# Designing a nanobody against a Nitrospirota protein-tyrosine-phosphatase

The target is a protein-tyrosine-phosphatase from Nitrospirota, or possibly one domain of it.

Target sequence: MSNSKTSCLSMQDLSIEKKTKILTVCTGNICRSPMAEGILRMIFQAHPSIVVSSAGTHALEGNPATEFSVLASMEKGIDITGHRARPLDGALIRSSSIILCMEPAHVEWLISLESSVYERVYNLADFSETTGSKRKIADPYGCSLREYRLCFAEINKCIHNFIVVGREKNLL

Starting nanobody, numbered sequentially rather than by an antibody scheme: QVQLQESGGGLVQAGGSLRLSCAASGSLFSKAFMGWYRQAPGKQREFVAISFEDINIAAGSVKGRFTISRDNAKNTVYLQMNSLEPEDTAVYYCNVRQGYVKYWGQGTQVTVSA

Co-folded model of the target and the binder:
């Protein structure tokens, strides 16, 4: 019997690099989480060890980000036109180092599927400068471009606060 | 600032029950993860149970025997421990987390005699 598998364990085949995988999550993966993904990709564009993706608890696979999400992002130099929605599943949850949710309902959905990851799951609104009064980043779906811009700005602020504290705690 | 006060520990015979309480001071209790961990002598601290919003989950090792619950009006989380075994002997810690901020109680000793 030939042992053909041993030749596949070269240093190149040991492709598991120590990467920090950040996953952003919302319901449909067409408004909030694609904008959050775009912001994170821009921030970490020079950091190949950090991989960013997004998913939805109830996403219709393949849907593009909404037009207003694209416009709000593009106004800040962030291109999410290539985004395609995907559903969240257990494997994606387990492989993620950090999971950023837009509201408590997303957090509940995640820990109901994979309770072991609760220490890695964060409600992004907890990082708002108005902490204590905000429970979620409101879903702009069906609203005006103005509401998408406000949503983008809130996500951006929370992400920056998250990163500052994350670096202080050696998570990023 | 959140402060945590555990109570309800003590000595109990195997097969008995105890109810641990953890009262939290401060605001936004209903938005936080609240839970219980335990640490036996010479062992790493381990997860026991977590409560978040309407979700209550116990670790597999204590599932069916331990139940976590919370009373948001009293800012209190409870751990009901039934059918206690000597292996449950540990210091039990209350934990509250919101965002990156974690608060730990000082711990309460639970000792289960054979």
């Amino acid at each position: 019997m030939s042992n053909s598998k041993t030749s596949c364990l070269s240093m190149q085949d040991l492709s598991i690099e120590k990467k920090t995988k950040i996953l952003t999550v919302c319901t449909g993966n067409i408004c909030r989480s694609p904008m959050a993904e775009g912001i994170l990709r821009m921030i970490f564009q020079a950091h190949p060890s950090i991989v960013v993706s997004s998913a939805g608890t109830h996403a219709l696979e393949g849907n593009p980000a909404t037009e207003f999400s694209v416009l709000a992002s593009m106004e800040k130099g962030i291109d999410i036109t290539g985004h395609r929605a995907r559903p969240l599943d257990g494997a994606l949850i387990r492989s993620s180092s950090i999971i950023l949710c837009m509201e408590p309902a997303h957090v509940e959905w995640l820990i109901s599927l994979e309770s072991s990851v609760y220490e890695r799951v964060y409600n992004l609104a907890d990082f708002s400068e108005t902490t204590g009064s905000k429970r979620k980043i409101a879903d702009p779906y069906g609203c005006s471009l103005r509401e998408y811009r406000l949503c983008f700005a809130e996500i951006n602020k929370c992400i920056h606060n998250f990163i500052v504290v994350g670096r202080e705690k050696n998570l990023l | 600032q959140v402060q945590l006060q555990e109570s309800g520990g003590g000595l109990v015979q195997a097969g008995g029950s105890l109810r641990l309480s953890c009262a939290a001071s401060g605001s936004l209790f209903s938005k936080a993860f609240m839970g219980w961990y335990r640490q036996a002598p010479g062992k790493q601290r381990e997860f026991v149970a977590i409560s978040f919003e309407d979700i209550n989950i116990a670790a597999g090792s204590v599932k069916g025997r331990f139940t976590i619950s919370r009373d948001n009006a009293k800012n209190t989380v409870y751990l009901q421990m039934n059918s206690l075994e000597p292996e449950d002997t540990a210091v039990y810690y209350c934990n509250v987390r919101q965002g990156y901020v974690k608060y730990w109680g000082q711990g309460t000793q639970v000792t289960v005699s054979a």

Every structure and every verdict on binding here comes from computation, not from experiment.

## 1. R97→W

Replacing R97→W in CDR3 makes the modelled interaction weaker than in the starting design, our first baseline. The nanobody's R97 hydrogen-bonds to the backbone of target Y118 and V121, and with tryptophan the complex cannot be placed reliably. A rigid indole probably cannot reproduce the reach and hydrogen bonding of arginine. R97 stays.

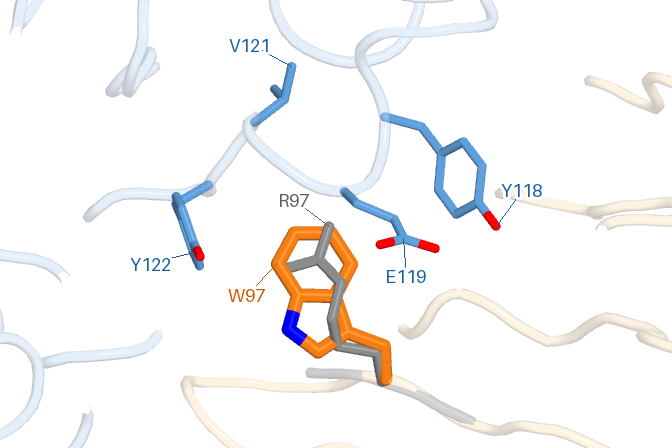
R97→W laid onto the earlier design's pose near target Y118, E119, V121 and Y122, with the old side chain gray, the new one orange and target residues blue. In every panel, a dashed line is a polar contact in that particular model; the text goes by what most predictions agree on, which may be fewer bonds.

## 2. F52→Y

F52→Y in CDR2 brings a large predicted gain. The phenylalanine lies against target P104, V107, E108 and I111. Tyrosine keeps P104 and V107 and forms hydrogen bonds to target N123 and D126, while the nanobody's D54 gains a salt bridge to target R135. The added hydroxyl seems to let one residue serve both a nonpolar patch and its polar rim. This design becomes the baseline.

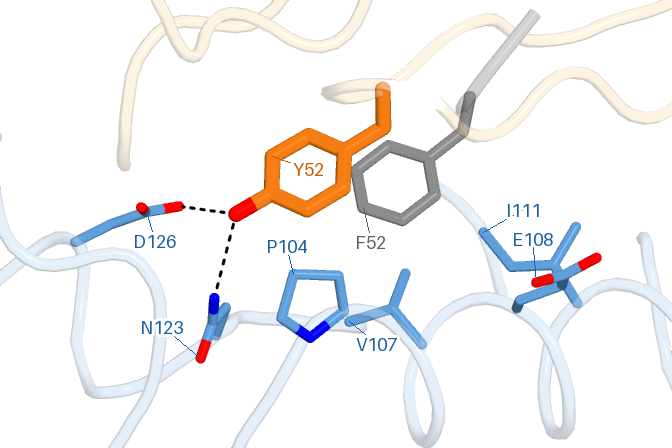
F52→Y with target P104, V107, E108, I111, N123 and D126.

## 3. F33→G + D54→R + K102→R

With F33→G + D54→R + K102→R, predicted affinity rises. In CDR1, glycine gives up the ring that touched target V107 and Y118. In CDR2, position 54 trades its salt bridge to target R135 for one to E108, which it also hydrogen-bonds through the backbone. In CDR3, R102 keeps the lysine's salt bridge to target E119 and adds a hydrogen bond to that residue's backbone.

The pose shifts, and the nanobody's Y52 now rests against target V107, E108, I111 and Y118, perhaps using room that F33 vacates. No single replacement can take the credit, and all three enter the baseline.

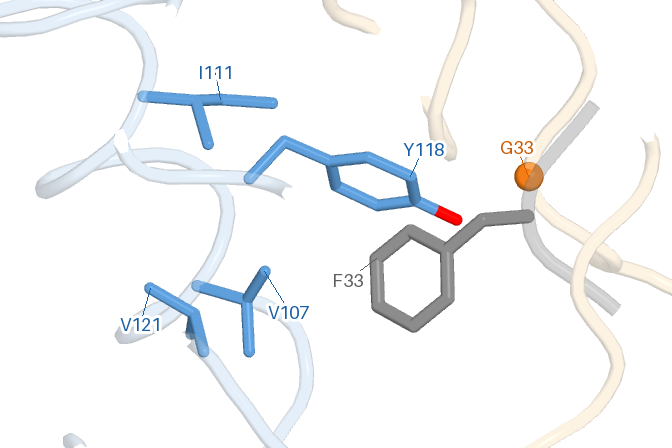
F33→G with target V107, I111, Y118 and V121.

## 4. R97→G

The design with R97→G is far less likely to bind, by the model. In the baseline, R97 hydrogen-bonds to the backbone of target Y118 and V121 and lies along Y118 and Y122. Glycine manages only a backbone hydrogen bond to Y118, and the nanobody's R102 loses its salt bridge to target E119. Since both a bulkier and a smaller residue do worse, arginine's particular length and donor groups appear to matter. R97 is kept.

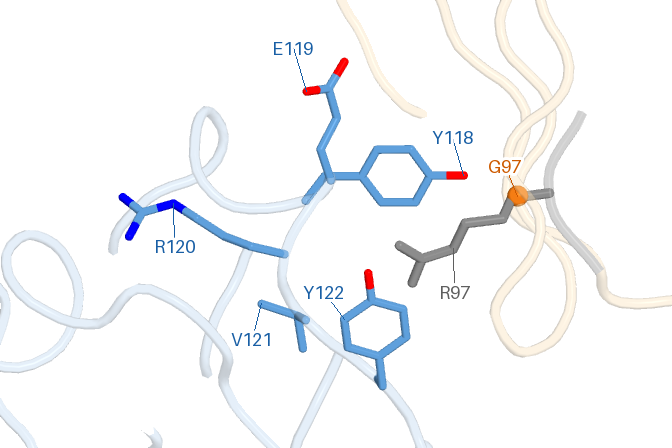
R97→G with target Y118, E119, R120, V121 and Y122.

## 5. R54→H

R54→H leaves predicted affinity about where it was. Histidine preserves the backbone hydrogen bond to target E108 and substitutes another hydrogen bond for the salt bridge. A polar partner for E108 apparently suffices, without a full positive charge. The baseline keeps R54.

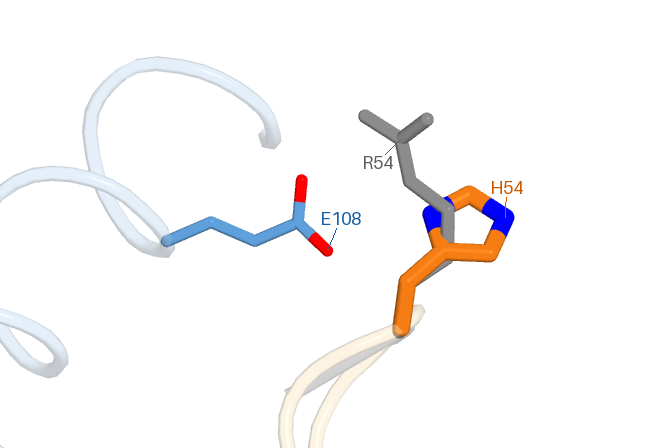
R54→H with target E108.

## 6. Y52→N + I55→L + Y100→T

Under Y52→N + I55→L + Y100→T, the modelled interaction gets much weaker, and no dependable binding arrangement emerges. In the baseline, Y52 covers target V107, E108, I111 and Y118, I55 in CDR2 touches E108 and I111, and Y100 in CDR3 meets F127 and V165. Exchanging two aromatic rings for small polar groups plausibly removes too much nonpolar surface, though the three effects cannot be separated. None is carried forward.

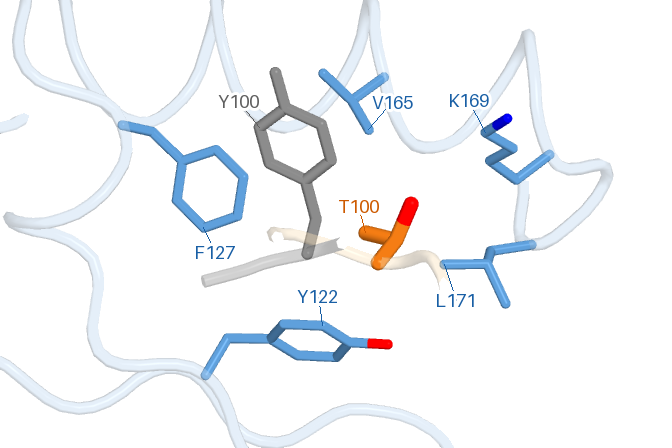
Y100→T with target Y122, F127, V165, K169 and L171.

## 7. R102→Y

A large predicted loss follows R102→Y. Arginine holds target E119 by a salt bridge and a hydrogen bond to its backbone, whereas tyrosine only grazes Y118 and E119. This acidic spot seems to suit a long, positive donor better than a neutral ring. The baseline is unchanged.

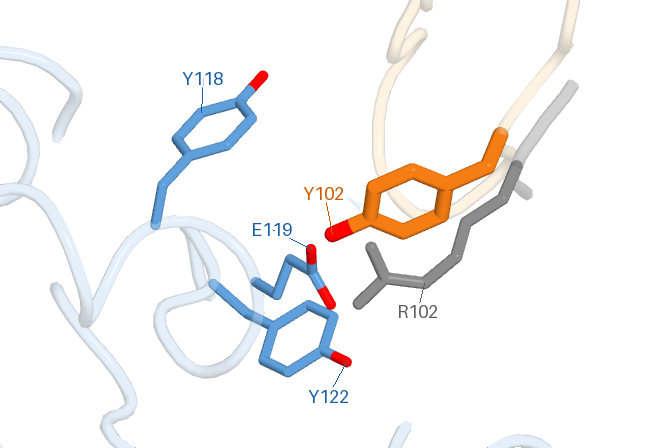
R102→Y with target Y118, E119 and Y122.

## 8. F29→P + I50→Y + R102→K

Predicted affinity falls sharply with F29→P + I50→Y + R102→K. F29 in CDR1 only brushes target T131, so proline gives up little direct contact, although it may constrain the loop. K102 hardly reaches target E119, losing both of arginine's bonds.

Y50 in CDR2 touches target Y118 as isoleucine does, but the surroundings rearrange: the nanobody's Y37, F47 and I57 gain contacts with Y118 while Y52 loses its own. Crowding there and a looser hold on E119 are both possible causes. All three replacements are dropped.

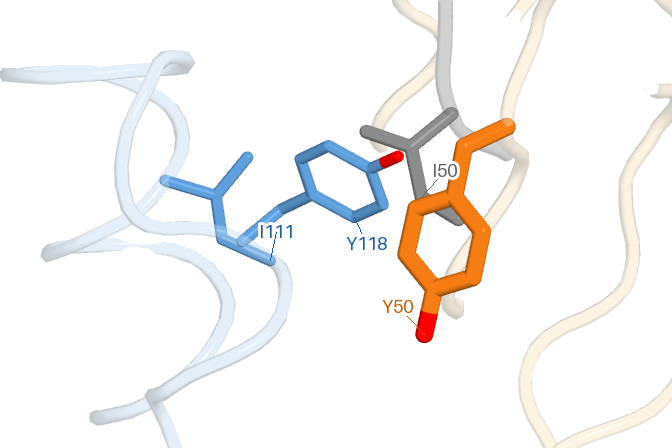
I50→Y with target I111 and Y118.

## 9. E53→R + Y100→R

E53→R + Y100→R makes binding much less likely, by the model, which finds no trustworthy placement for the nanobody. E53 in CDR2 touches target P104 and E108 and forms a salt bridge with R135, so reversing its charge could turn attraction into repulsion. R100 would bring a charge to the nonpolar pair of target F127 and V165. Either could be responsible, and neither is kept.

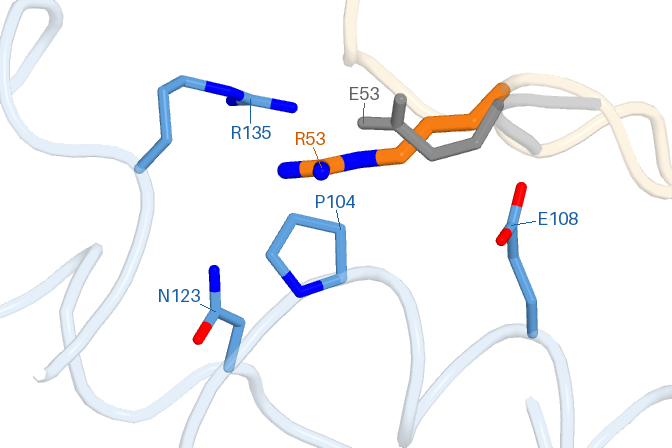
E53→R laid onto the earlier design's pose, with target P104, E108, N123 and R135.

## 10. G33→L

With G33→L the modelled interaction weakens greatly. Glycine scarcely meets target Y118, while leucine presses against it, as the framework residues Y37 and F47 now also do. However, the nanobody's Y52 and R97 both lose their packing against that ring. A side chain at 33 probably displaces more useful partners, so a new contact need not be an improvement. G33 stays.

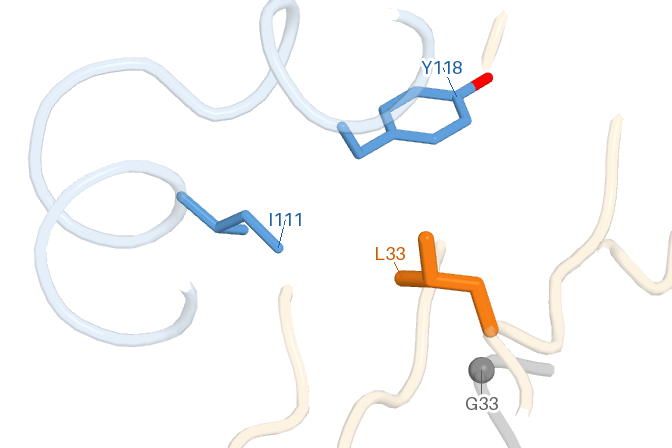
G33→L with target I111 and Y118.

## 11. K31→D

K31→D in CDR1 yields a predicted gain. Lysine lies against target R135, placing positive charge beside positive charge. Aspartate forms a salt bridge with R135 instead, though it also comes near the negative target D126. The benefit could come from the new attraction, from removing the lysine, or from both. D31 joins the baseline.

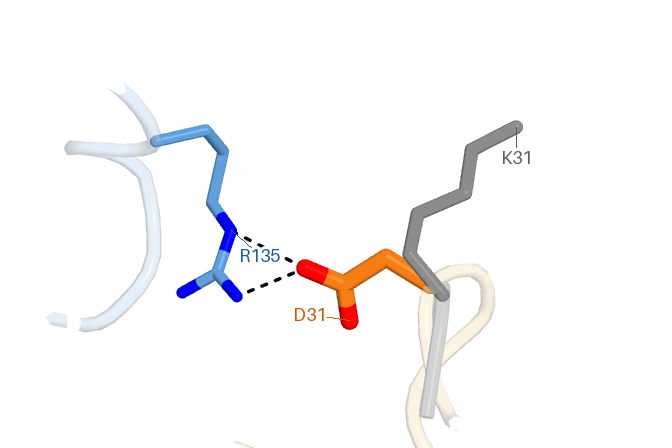
K31→D with target R135.

## 12. Y52→V

Predicted affinity drops steeply for Y52→V, and the model no longer settles on a complex. Valine is nonpolar but probably too short to span target V107, E108, I111 and Y118 as tyrosine does. This lone replacement shows how heavily the predicted interface depends on position 52. Y52 is retained.

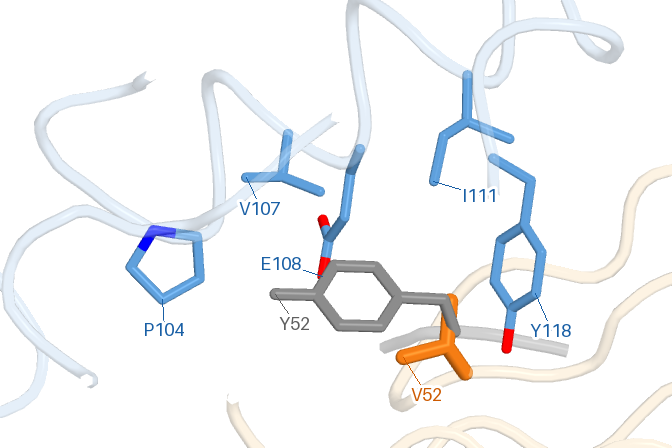
Y52→V with target P104, V107, E108, I111 and Y118.

## 13. F29→L + G99→K

The modelled interaction gets stronger with F29→L + G99→K. Neither residue at position 29 makes lasting contact with the target. In CDR3, glycine only skims target D126, whereas lysine lies against it, and the nanobody's R97 gains a hydrogen bond to target Y118. A positive side chain should suit the aspartate's neighborhood, although no salt bridge appears. K99 is the more obvious explanation, but it is not tested alone. Both replacements pass into the baseline.

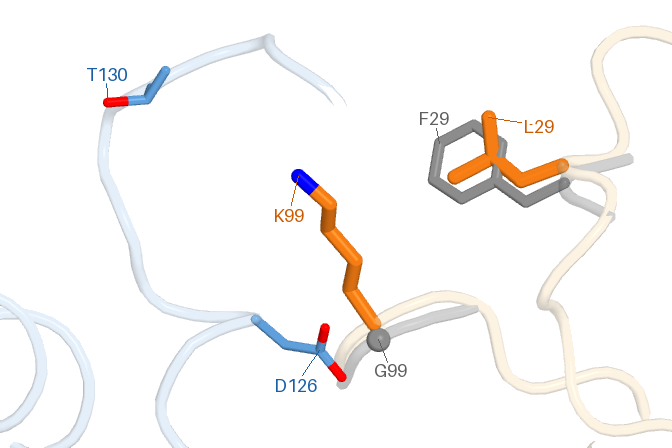
G99→K and F29→L with target D126 and T130.

## 14. D31→S + Y52→L + E53→N

D31→S + Y52→L + E53→N produces a large predicted loss. S31 still touches target R135 and N53 hydrogen-bonds to target E108, but both salt bridges to R135 disappear. L52 makes only glancing contact with target V107, E108 and I111 and misses Y118, while the nanobody's R54 loses its backbone hydrogen bond to E108. The result fits a need for a ring at 52, though the lost charges may also contribute. The baseline stands.

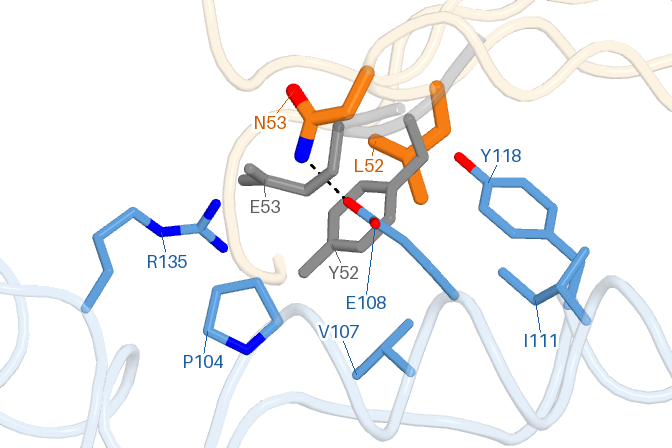
Y52→L and E53→N with target P104, V107, E108, I111, Y118 and R135.

## 15. D31→N

By the model, D31→N is about as likely to bind as the baseline. Asparagine stays against target R135 without the salt bridge. This suggests that the earlier gain at 31 owes more to removing lysine than to forming an ion pair. D31 is kept.

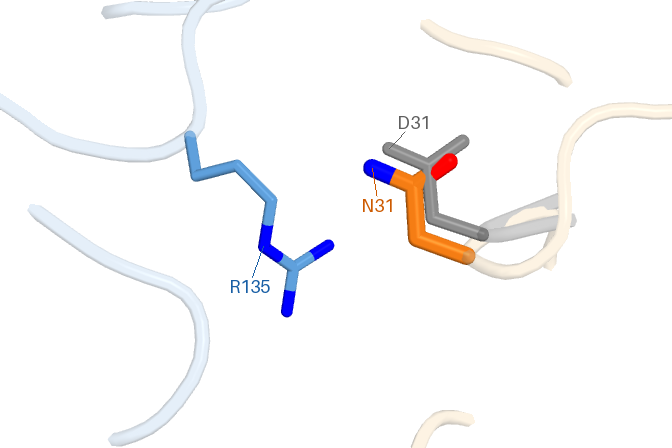
D31→N with target R135.

## The resulting nanobody

The best design is the one from step 13, carrying F29→L + K31→D + F33→G + F52→Y + D54→R + G99→K + K102→R. It is predicted to bind far more strongly than the start, and its interface is modelled with confidence.

Final sequence: QVQLQESGGGLVQAGGSLRLSCAASGSLLSDAGMGWYRQAPGKQREFVAISYERINIAAGSVKGRFTISRDNAKNTVYLQMNSLEPEDTAVYYCNVRQKYVRYWGQGTQVTVSA

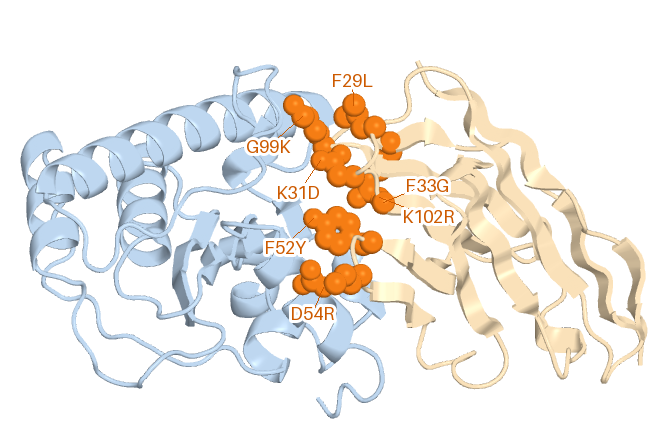
The whole final complex, with the target pale blue, the nanobody pale orange and side chains that differ from the start as orange spheres.

## What this target wants

The predictions favor tyrosine at nanobody position 52, spread over target V107, E108, I111 and Y118, with glycine at 33 apparently leaving it room. They favor arginine at 97, to reach the backbone of target Y118 and V121, and arginine at 102 for target E119. Tryptophan or glycine at 97, valine at 52, leucine at 33 and tyrosine at 102 each lower predicted affinity on their own.

Around the edges, the model prefers aspartate or asparagine to lysine at 31, beside target R135, and accepts arginine or histidine at 54, beside E108. Evidence from combined replacements is less certain, but it supports keeping E53 near target R135, K99 near D126, I50 against Y118, I55 against I111, and Y100 on the patch of Y122, F127 and V165. Overall, the predictions argue against shrinking the aromatic contacts, crowding target Y118 or placing positive charge next to target R135.